Client: The target is a DUF2218 domain-containing protein from Nocardia, and the starting binder is a nanobody. Residues are numbered sequentially along each chain, not by an antibody scheme.

Target sequence: MAGVEINDRFVRRTLDNGRVEEVLWQELSEVRIITTADGPFADDVFFVLIGARGNGCVVPHSAADTAFLMRLQQLPGFDHAKVIEAMGTVTDRQFLVWRRRN

Starting nanobody sequence: QVQLVESGGGLVQAGGSLRLSCAASGRILRVLAMGWFRQAPGKEREFVAAISLLTPSTYYADSVKGRFTISRDNAKNTVYLQMNSLKPEDTAVYYCAASTGVTPSDSEEDYAYWGQGTQVTVSS

Predicted structure:
Amino acid sequence: MAGVEINDRFVRRTLDNGRVEEVLWQELSEVRIITTADGPFADDVFFVLIGARGNGCVVPHSAADTAFLMRLQQLPGFDHAKVIEAMGTVTDRQFLVWRRRN
Amino acid sequence: QVQLVESGGGLVQAGGSLRLSCAASGRILRVLAMGWFRQAPGKEREFVAAISLLTPSTYYADSVKGRFTISRDNAKNTVYLQMNSLKPEDTAVYYCAASTGVTPSDSEEDYAYWGQGTQVTVSS
Repeated sequence: MAGVEINDRFVRRTLDNGRVEEVLWQELSEVRIITTADGPFADDVFFVLIGARGNGCVVPHSAADTAFLMRLQQLPGFDHAKVIEAMGTVTDRQFLVWRRRN
Repeated sequence: QVQLVESGGGLVQAGGSLRLSCAASGRILRVLAMGWFRQAPGKEREFVAAISLLTPSTYYADSVKGRFTISRDNAKNTVYLQMNSLKPEDTAVYYCAASTGVTPSDSEEDYAYWGQGTQVTVSS
């Protein structure tokens, strides 16, 4: 099973084959939420973190602890209303909830 | 469920060009990267190229760098493989694959969905 590590410096997902997806908080450029209609036996909400170098990390909602969510909410311009809408969505949708401003 | 349909294969003389297309349909919002693999007769399937659907990242096998270009049209949910300067050793069935990770990958195990393949034959 792939593991997710979240701390003050990065979000990292280690896949079963040993490959690592990692985004540093300082390089974070975009956050999206993807919702799916996948039934009760699979994750149906995913956070997609995109770094400025073109790297990314997918965090299933089941791996998104309180500290992670609080860190996202502290991002300047984070769209809290879209997060609420996404958490109530049961269909396949994608939501842009944050993009770094220059 | 995601369906992937490849097109654009065929017979071409060495030195020629072909453009492959892969159209994704169905429940595609979790598809965040797509790639091409190929399998020649008697050989194991090998990585060709991959592209992220959300970032500018691309990744190529060394054997095709400089000759093949992967690109995308997100409005059409389609990924393309432009194959130039084709060689007889490029002859293979080309498979489109789709991943739920953002980072392009050269590992077959990272791809959850696969097309049925399209034949490319490069004659001398």

Consultant: Every structure and binding effect discussed here is presumably a reasonable guess from a structure prediction model; none of it is a measured result.

Client: The first candidate changes CDR2 of the nanobody, with L54D. What happens?

Consultant: L54D is predicted to be neutral, so the incumbent stays. The binder's Leu54 rests against the target's Ile50, a greasy contact. Asp54 instead forms a salt bridge with the target's Arg32. One favorable interaction probably replaces another: the pocket edge offers both a hydrophobic and a positively charged partner.

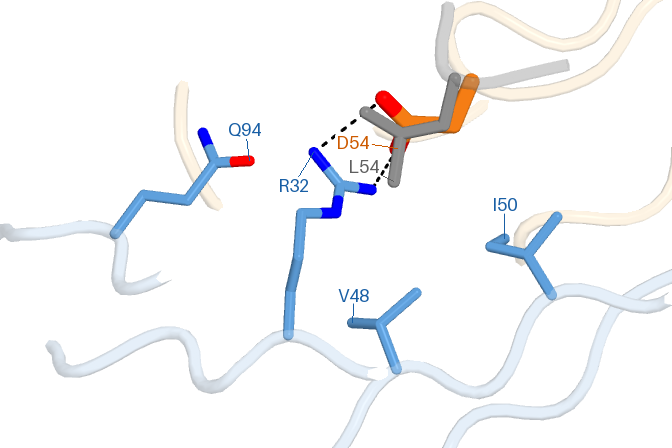
L54D, with the old side chain in gray, the new one in orange, and target residues Arg32, Val48, Ile50 and Gln94 in blue. The close-ups each come from a single predicted structure, whose polar contacts are dashed; the discussion ignores those that don't recur across predictions.

Client: Next to it in CDR2 is Thr55. The next candidate pairs T55D with T100R in CDR3.

Consultant: The pair is predicted to be strongly deleterious, and the incumbent is kept. Thr55 lies against the target's Ile50 and Gly54, and its side chain hydrogen-bonds to the backbone of Gly54. Thr100 only grazes Val58. Neither new residue is placed with confidence, so no replacement contacts can be read. Two new charges near Ile50 and Val58 may suit these nonpolar neighbors poorly, but the pair cannot be split.

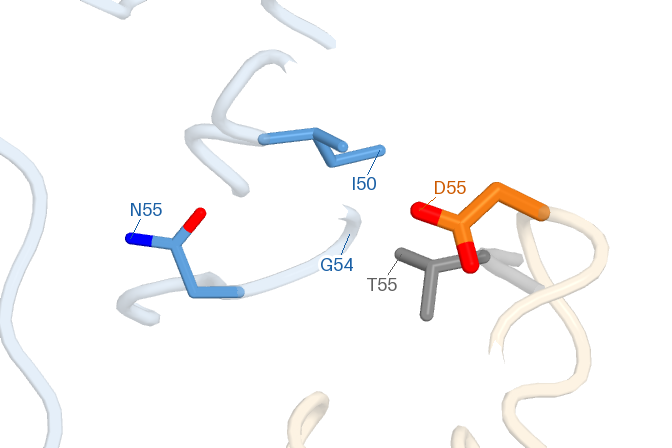
T55D, drawn with target residues Ile50, Gly54 and Asn55.

Client: What about three substitutions at once: L29P in CDR1, L54S in CDR2 and E109F in CDR3?

Consultant: The predicted effect is strongly negative, so nothing is carried forward. In the incumbent, Leu29 sits against the target's Asp92 and Arg93, Leu54 against Ile50, and Glu109 against Asn17. The model gives no reliable position for any of the three replacements. Pro29 and Ser54 offer less greasy surface than leucine, which may contribute, though the share of each substitution is unknown.

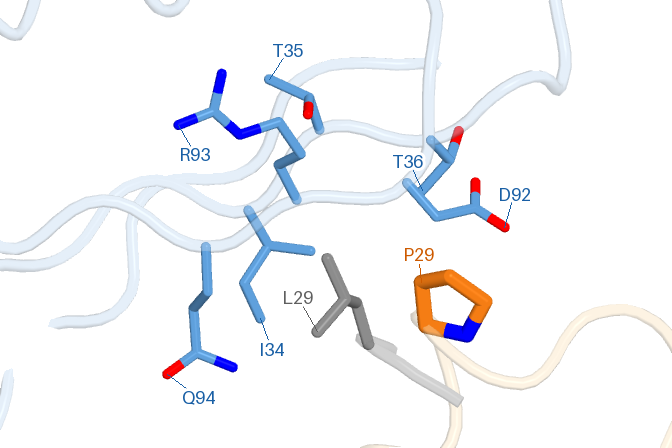
L29P, drawn with target residues Ile34, Thr35, Thr36, Asp92, Arg93 and Gln94.

Client: Ser107 is in CDR3, near the target's Asn17 and Arg19. How does S107D fare?

Consultant: It is predicted to be neutral, and the incumbent remains. Ser107 touches Asn17 and Arg19 only lightly. Asp107 gains a hydrogen bond to Asn17, a sensible match between polar groups. That extra bond presumably adds little at this spot.

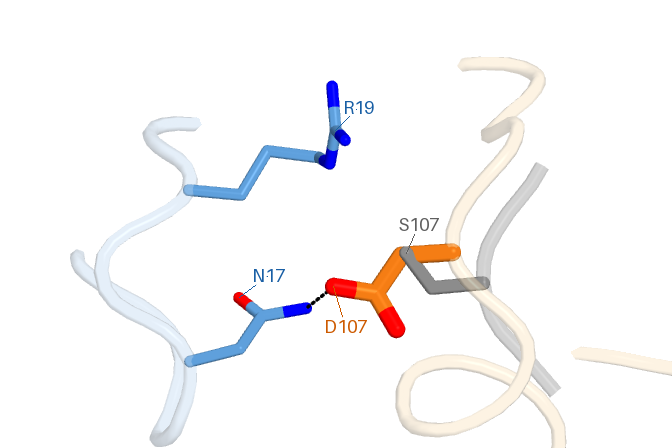
S107D, drawn with target residues Asn17 and Arg19.

Client: Back in CDR1, the next candidate shortens a long side chain: R30T.

Consultant: R30T is predicted to be deleterious, so Arg30 is retained. Arg30 lies along the target's Thr36 and Phe46. Thr30 has no dependable placement in the model. Threonine is much smaller, so it probably cannot cover the same surface.

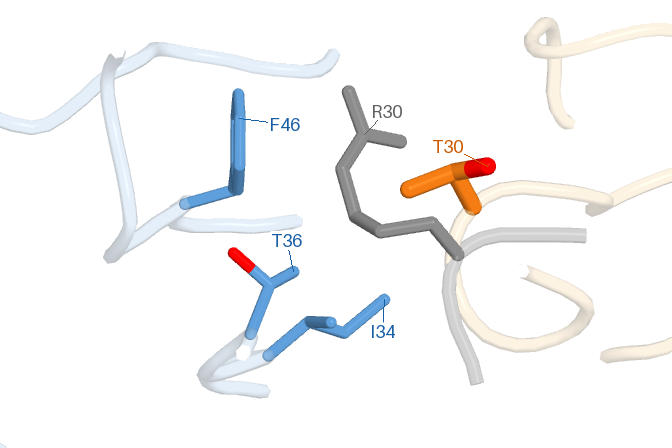
R30T, drawn with target residues Ile34, Thr36 and Phe46.

Client: And R27W, also in CDR1?

Consultant: The predicted effect is negative, and the incumbent holds. Arg27 makes salt bridges with two target acids, Asp38 and Asp92. Tryptophan carries no positive charge, so it cannot make them, and the model does not place Trp27 confidently. The lost charge pairing is the likeliest reason.

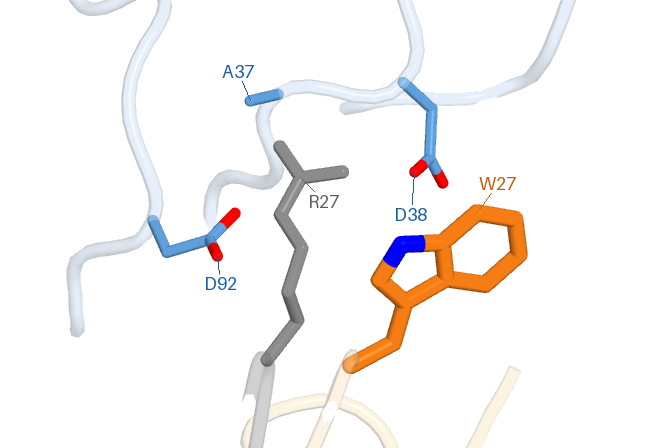
R27W, drawn with target residues Ala37, Asp38 and Asp92.

Client: Another candidate makes three substitutions, L29F and R30M in CDR1 plus L54F in CDR2.

Consultant: Together they are predicted to be deleterious, and none is adopted. The original residues cover Asp92 and Arg93 (Leu29), Thr36 and Phe46 (Arg30), and Ile50 (Leu54). All three newcomers are hydrophobic, yet none settles into a trustworthy position. Phenylalanine's bulk may fit badly at 29 or 54, but the trio does not show which change matters.

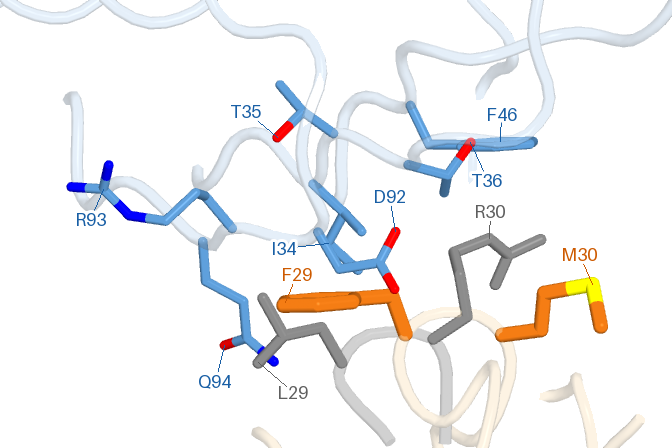
L29F and R30M, drawn with target residues Ile34, Thr35, Thr36, Phe46, Asp92, Arg93 and Gln94.

Client: What if R27L in CDR1 is combined with D110Y in CDR3?

Consultant: The combination is predicted to be deleterious, leaving the incumbent as it was. Arg27 has its salt bridges with Asp38 and Asp92; Asp110 has one with the target's Arg19 and a hydrogen bond to Asn17. Leucine and tyrosine are both uncharged here, so neither can restore those salt bridges, and neither is modelled with confidence. How much each contributes is unresolved.

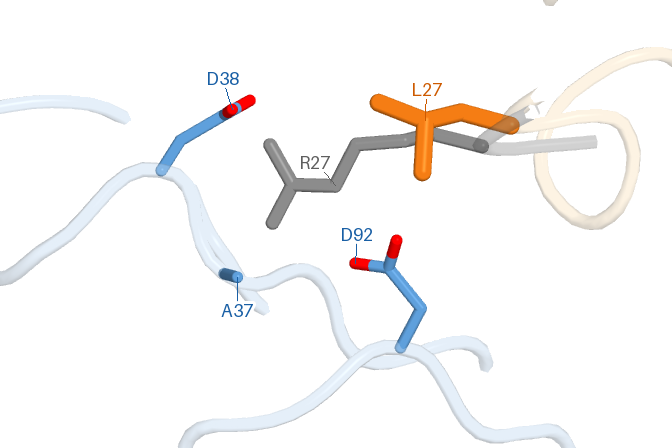
R27L, drawn with target residues Ala37, Asp38 and Asp92.

Client: Gly101, in CDR3, has no side chain to speak of. What does G101L do?

Consultant: G101L is predicted to be strongly beneficial and becomes part of the incumbent. Gly101 merely brushes the target's Glu21, whereas Leu101 lies against both Leu15 and Glu21. Elsewhere, Thr55 loses its contact with Ile50. The likely gain is new greasy surface meeting Leu15, where glycine offered almost nothing.

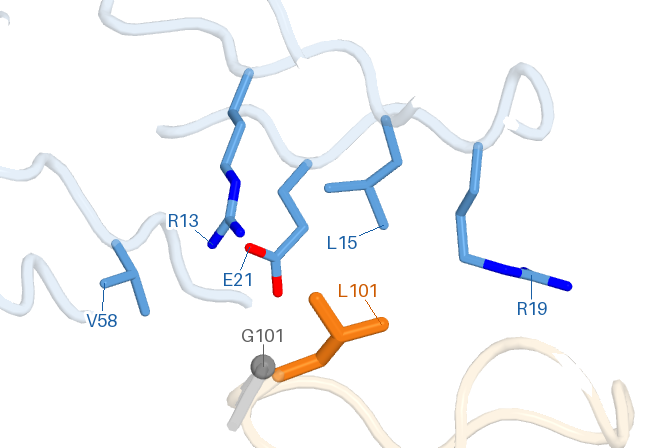
G101L, drawn with target residues Arg13, Leu15, Arg19, Glu21 and Val58.

Client: With Leu101 in place, the next candidate adds L29V and L32N in CDR1 and S107R in CDR3.

Consultant: That trio is predicted to be neutral, so the incumbent does not change. Val29 keeps the contacts Leu29 has with Ile34, Asp92 and Arg93. Asn32 touches Ile34 and Val58 only lightly, where Leu32 sat firmly against Ile34. Arg107 comes close to the target's Arg19, an unhelpful pairing of like charges. Meanwhile, Thr103's side chain gains a hydrogen bond to the backbone of Gly56. These small gains and losses may cancel.

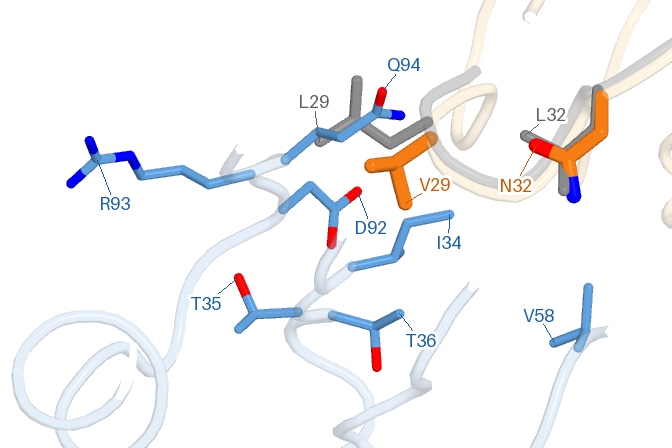
L29V and L32N, drawn with target residues Ile34, Thr35, Thr36, Val58, Asp92, Arg93 and Gln94.

Client: Position 30 again, this time with an aromatic: R30F.

Consultant: R30F is predicted to be neutral, and Arg30 stays. Arg30 rests on Thr36 and Phe46 but also sits near the target's Arg13, a like charge. Phe30 keeps both contacts, adds Ile34 and removes that charge. A large side chain of either kind seems able to cover this patch.

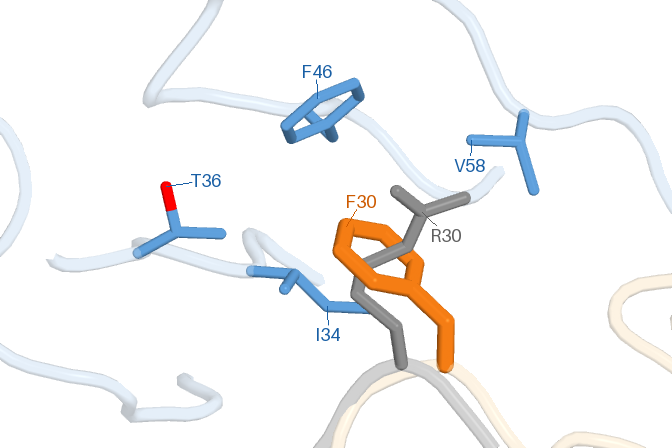
R30F, drawn with target residues Ile34, Thr36, Phe46 and Val58.

Client: Can the new Leu101 become a charged residue, as in L101R?

Consultant: The substitution is predicted to be neutral, so Leu101 is kept. Arg101 still lies against Leu15 and Glu21, but it also comes near Arg19, another positive charge. Val102 loses a backbone hydrogen bond to Glu21, while Thr103's side chain gains one to the backbone of Gly56. Arginine's length probably preserves the contact, without a net advantage.

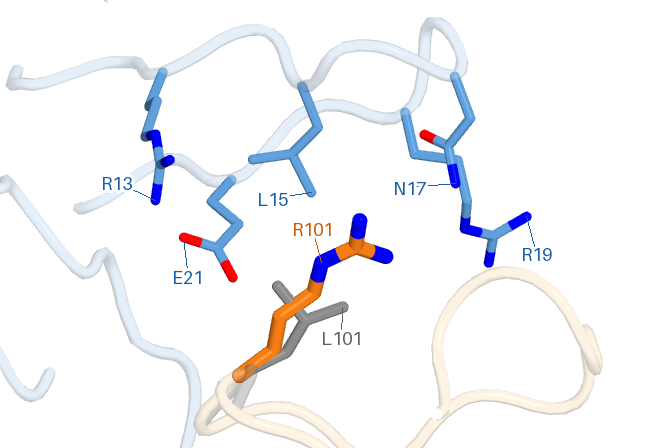
L101R, drawn with target residues Arg13, Leu15, Asn17, Arg19 and Glu21.

Client: Now L29I in CDR1 together with P104L in CDR3.

Consultant: The pair is predicted to be beneficial, and both substitutions join the incumbent. Ile29 holds the same neighbors as Leu29: Ile34, Asp92 and Arg93. Pro104 has no steady partner on the target, and Leu104 only skims Arg19 and Gly54. The larger shift is at Thr103, whose side chain gains hydrogen bonds to Glu21 and to the backbone of Gly56, plus contact with Asn55. In exchange, Thr55 and Ser57 lose their hydrogen bonds to the backbone of Gly54. The new polar contacts around Thr103 may outweigh those losses, but neither substitution can be credited alone.

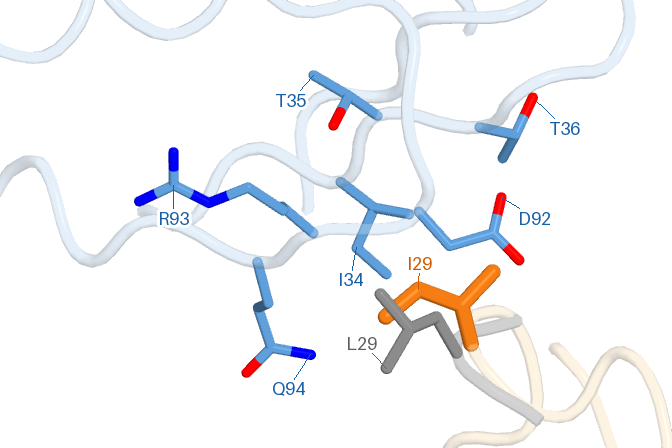
L29I, drawn with target residues Ile34, Thr35, Thr36, Asp92, Arg93 and Gln94.

Client: The next candidate trims three residues: R30Q and L32V in CDR1, and T55S in CDR2.

Consultant: The predicted effect is strongly negative, and the incumbent stands. The contacts hardly account for it. Gln30 still lies against Thr36 and Phe46, and Ser55 still grazes Ile50 as Thr55 does. Val32 keeps a light touch on Ile34 but loses those Leu32 had with Val48 and Val58. The size of the drop remains unexplained.

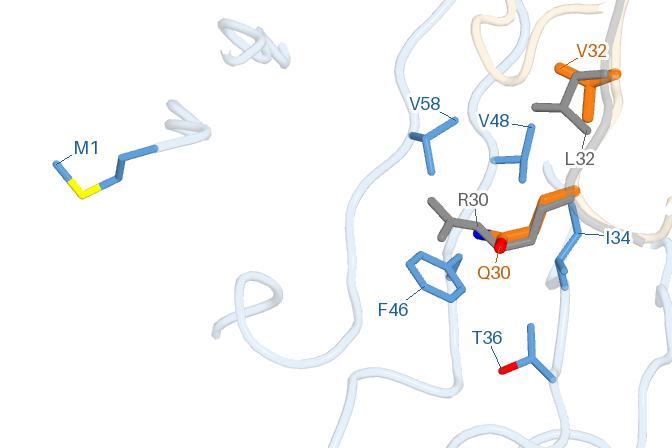
R30Q and L32V, drawn with target residues Met1, Ile34, Thr36, Phe46, Val48 and Val58.

Client: How about I29Y in CDR1 with D110N in CDR3?

Consultant: This pair is predicted to be strongly deleterious, so neither is kept. Tyr29 retains Asp92 but gives up Ile34 and Arg93. Asn110 keeps its hydrogen bond to Asn17 and its contact with Arg19, yet, being uncharged, loses the salt bridge there. Arg27 also loses its salt bridge with Asp92. Fewer charge pairs are a plausible cause, though the two substitutions cannot be separated.

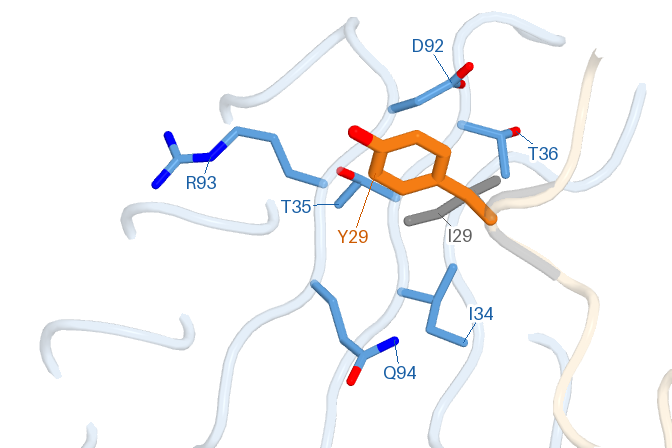
I29Y, drawn with target residues Ile34, Thr35, Thr36, Asp92, Arg93 and Gln94.

Client: Then a candidate with I29V in CDR1, S57V in CDR2 and T100Q in CDR3.

Consultant: The trio is predicted to be beneficial, and all three are carried forward. Val29 keeps the contacts with Ile34, Asp92 and Arg93. Val57 touches Arg53 and Gly54 lightly, where Ser57 reached only Gly54; Gln100 brushes Val58 just as Thr100 did. Leu54 now also lies against Arg32. These are modest changes, and they do not clearly explain the gain or show which substitution drives it.

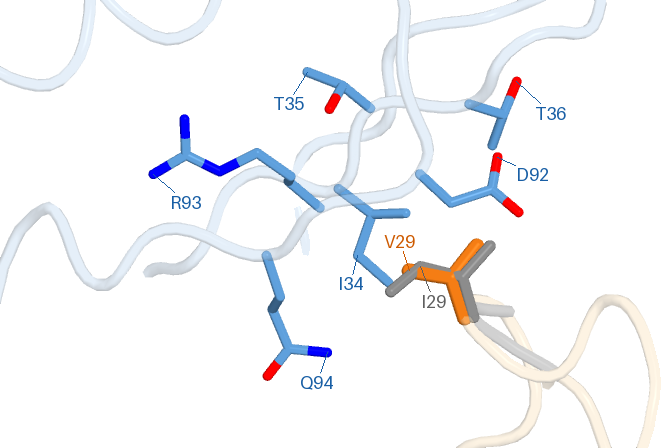
I29V, drawn with target residues Ile34, Thr35, Thr36, Asp92, Arg93 and Gln94.

Client: In CDR3, what do L101Y and S105E do together?

Consultant: They are predicted to be deleterious, and the incumbent is unchanged. Tyr101 keeps Leu15 and Glu21 but loses Leu101's contact with Arg19. Glu105 gains a salt bridge with Arg19, and Leu32 now meets Val48. Against that, Thr103 loses its side-chain hydrogen bond to Glu21 and its contact with Asn55, and Glu109 loses its backbone hydrogen bond to Asn17. The new salt bridge probably does not repay the contacts lost around it.

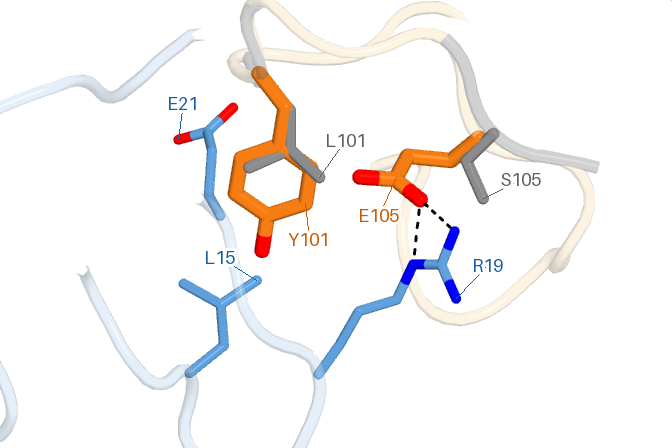
L101Y and S105E, drawn with target residues Leu15, Arg19 and Glu21.

Client: And E109Y, also in CDR3?

Consultant: E109Y is predicted to be neutral, so Glu109 stays. In both versions, residue 109 hydrogen-bonds to the target's Asn17 through its own backbone. Since the side chain does not make that bond, exchanging it likely matters little.

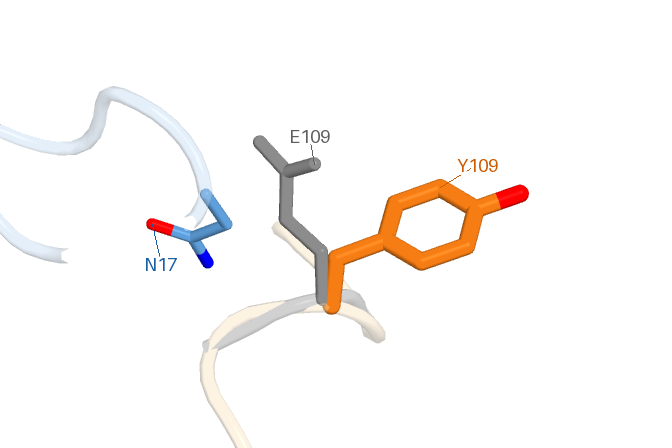
E109Y, drawn with target residue Asn17.

Client: Which design comes out best overall?

Consultant: The incumbent that gained V29, V57 and Q100. It differs from the starting nanobody by L29V, S57V, T100Q, G101L and P104L, and is predicted to be a far stronger binder.

Final nanobody sequence: QVQLVESGGGLVQAGGSLRLSCAASGRIVRVLAMGWFRQAPGKEREFVAAISLLTPVTYYADSVKGRFTISRDNAKNTVYLQMNSLKPEDTAVYYCAASQLVTLSDSEEDYAYWGQGTQVTVSS

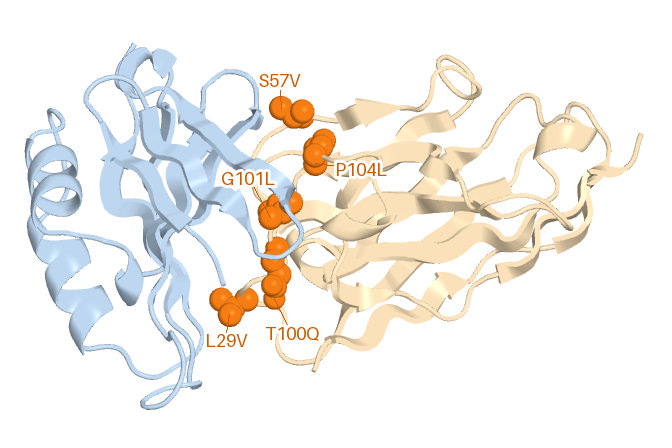
The whole final complex, with the target in pale blue, the binder in pale orange, and side chains that differ from the start as orange spheres.

Client: So what does this target want from a binder?

Consultant: The predictions favor a mix of charge pairing at the edges and greasy contact between.

In CDR1, they favor arginine at 27, facing the target's Asp38 and Asp92; tryptophan is unfavorable there, and leucine appears only in a losing pair. Position 29 suits a mid-sized aliphatic residue against Ile34, Asp92 and Arg93. Leucine, isoleucine and valine all keep those contacts, while proline, phenylalanine and tyrosine occur only in losing combinations. Position 30 wants reach over Thr36 and Phe46: arginine and phenylalanine look equivalent, and threonine falls short.

In CDR2, leucine at 54 meets Ile50 and Arg32, and aspartate is an acceptable alternative.

In CDR3, the clearest single gain is leucine at 101, against Leu15, Arg19 and Glu21. Arginine is tolerated there; tyrosine has been tried only alongside S105E, in a losing pair. Thr103, never varied, is worth keeping for its polar contacts with Glu21, Asn55 and Gly56. Aspartate at 110 pairs with Arg19, and both candidates that remove its charge do worse, though each carries a second substitution. Position 109 contributes through its backbone, so its side chain looks freer.

The things to avoid are losing the positive charge at 27, shrinking residue 30 to threonine, and counting on one new salt bridge to make up for disturbed neighbors. Extra positive charge near Arg19 brings no predicted benefit. The roles of V57, Q100 and L104 remain open, because each arrived with other substitutions.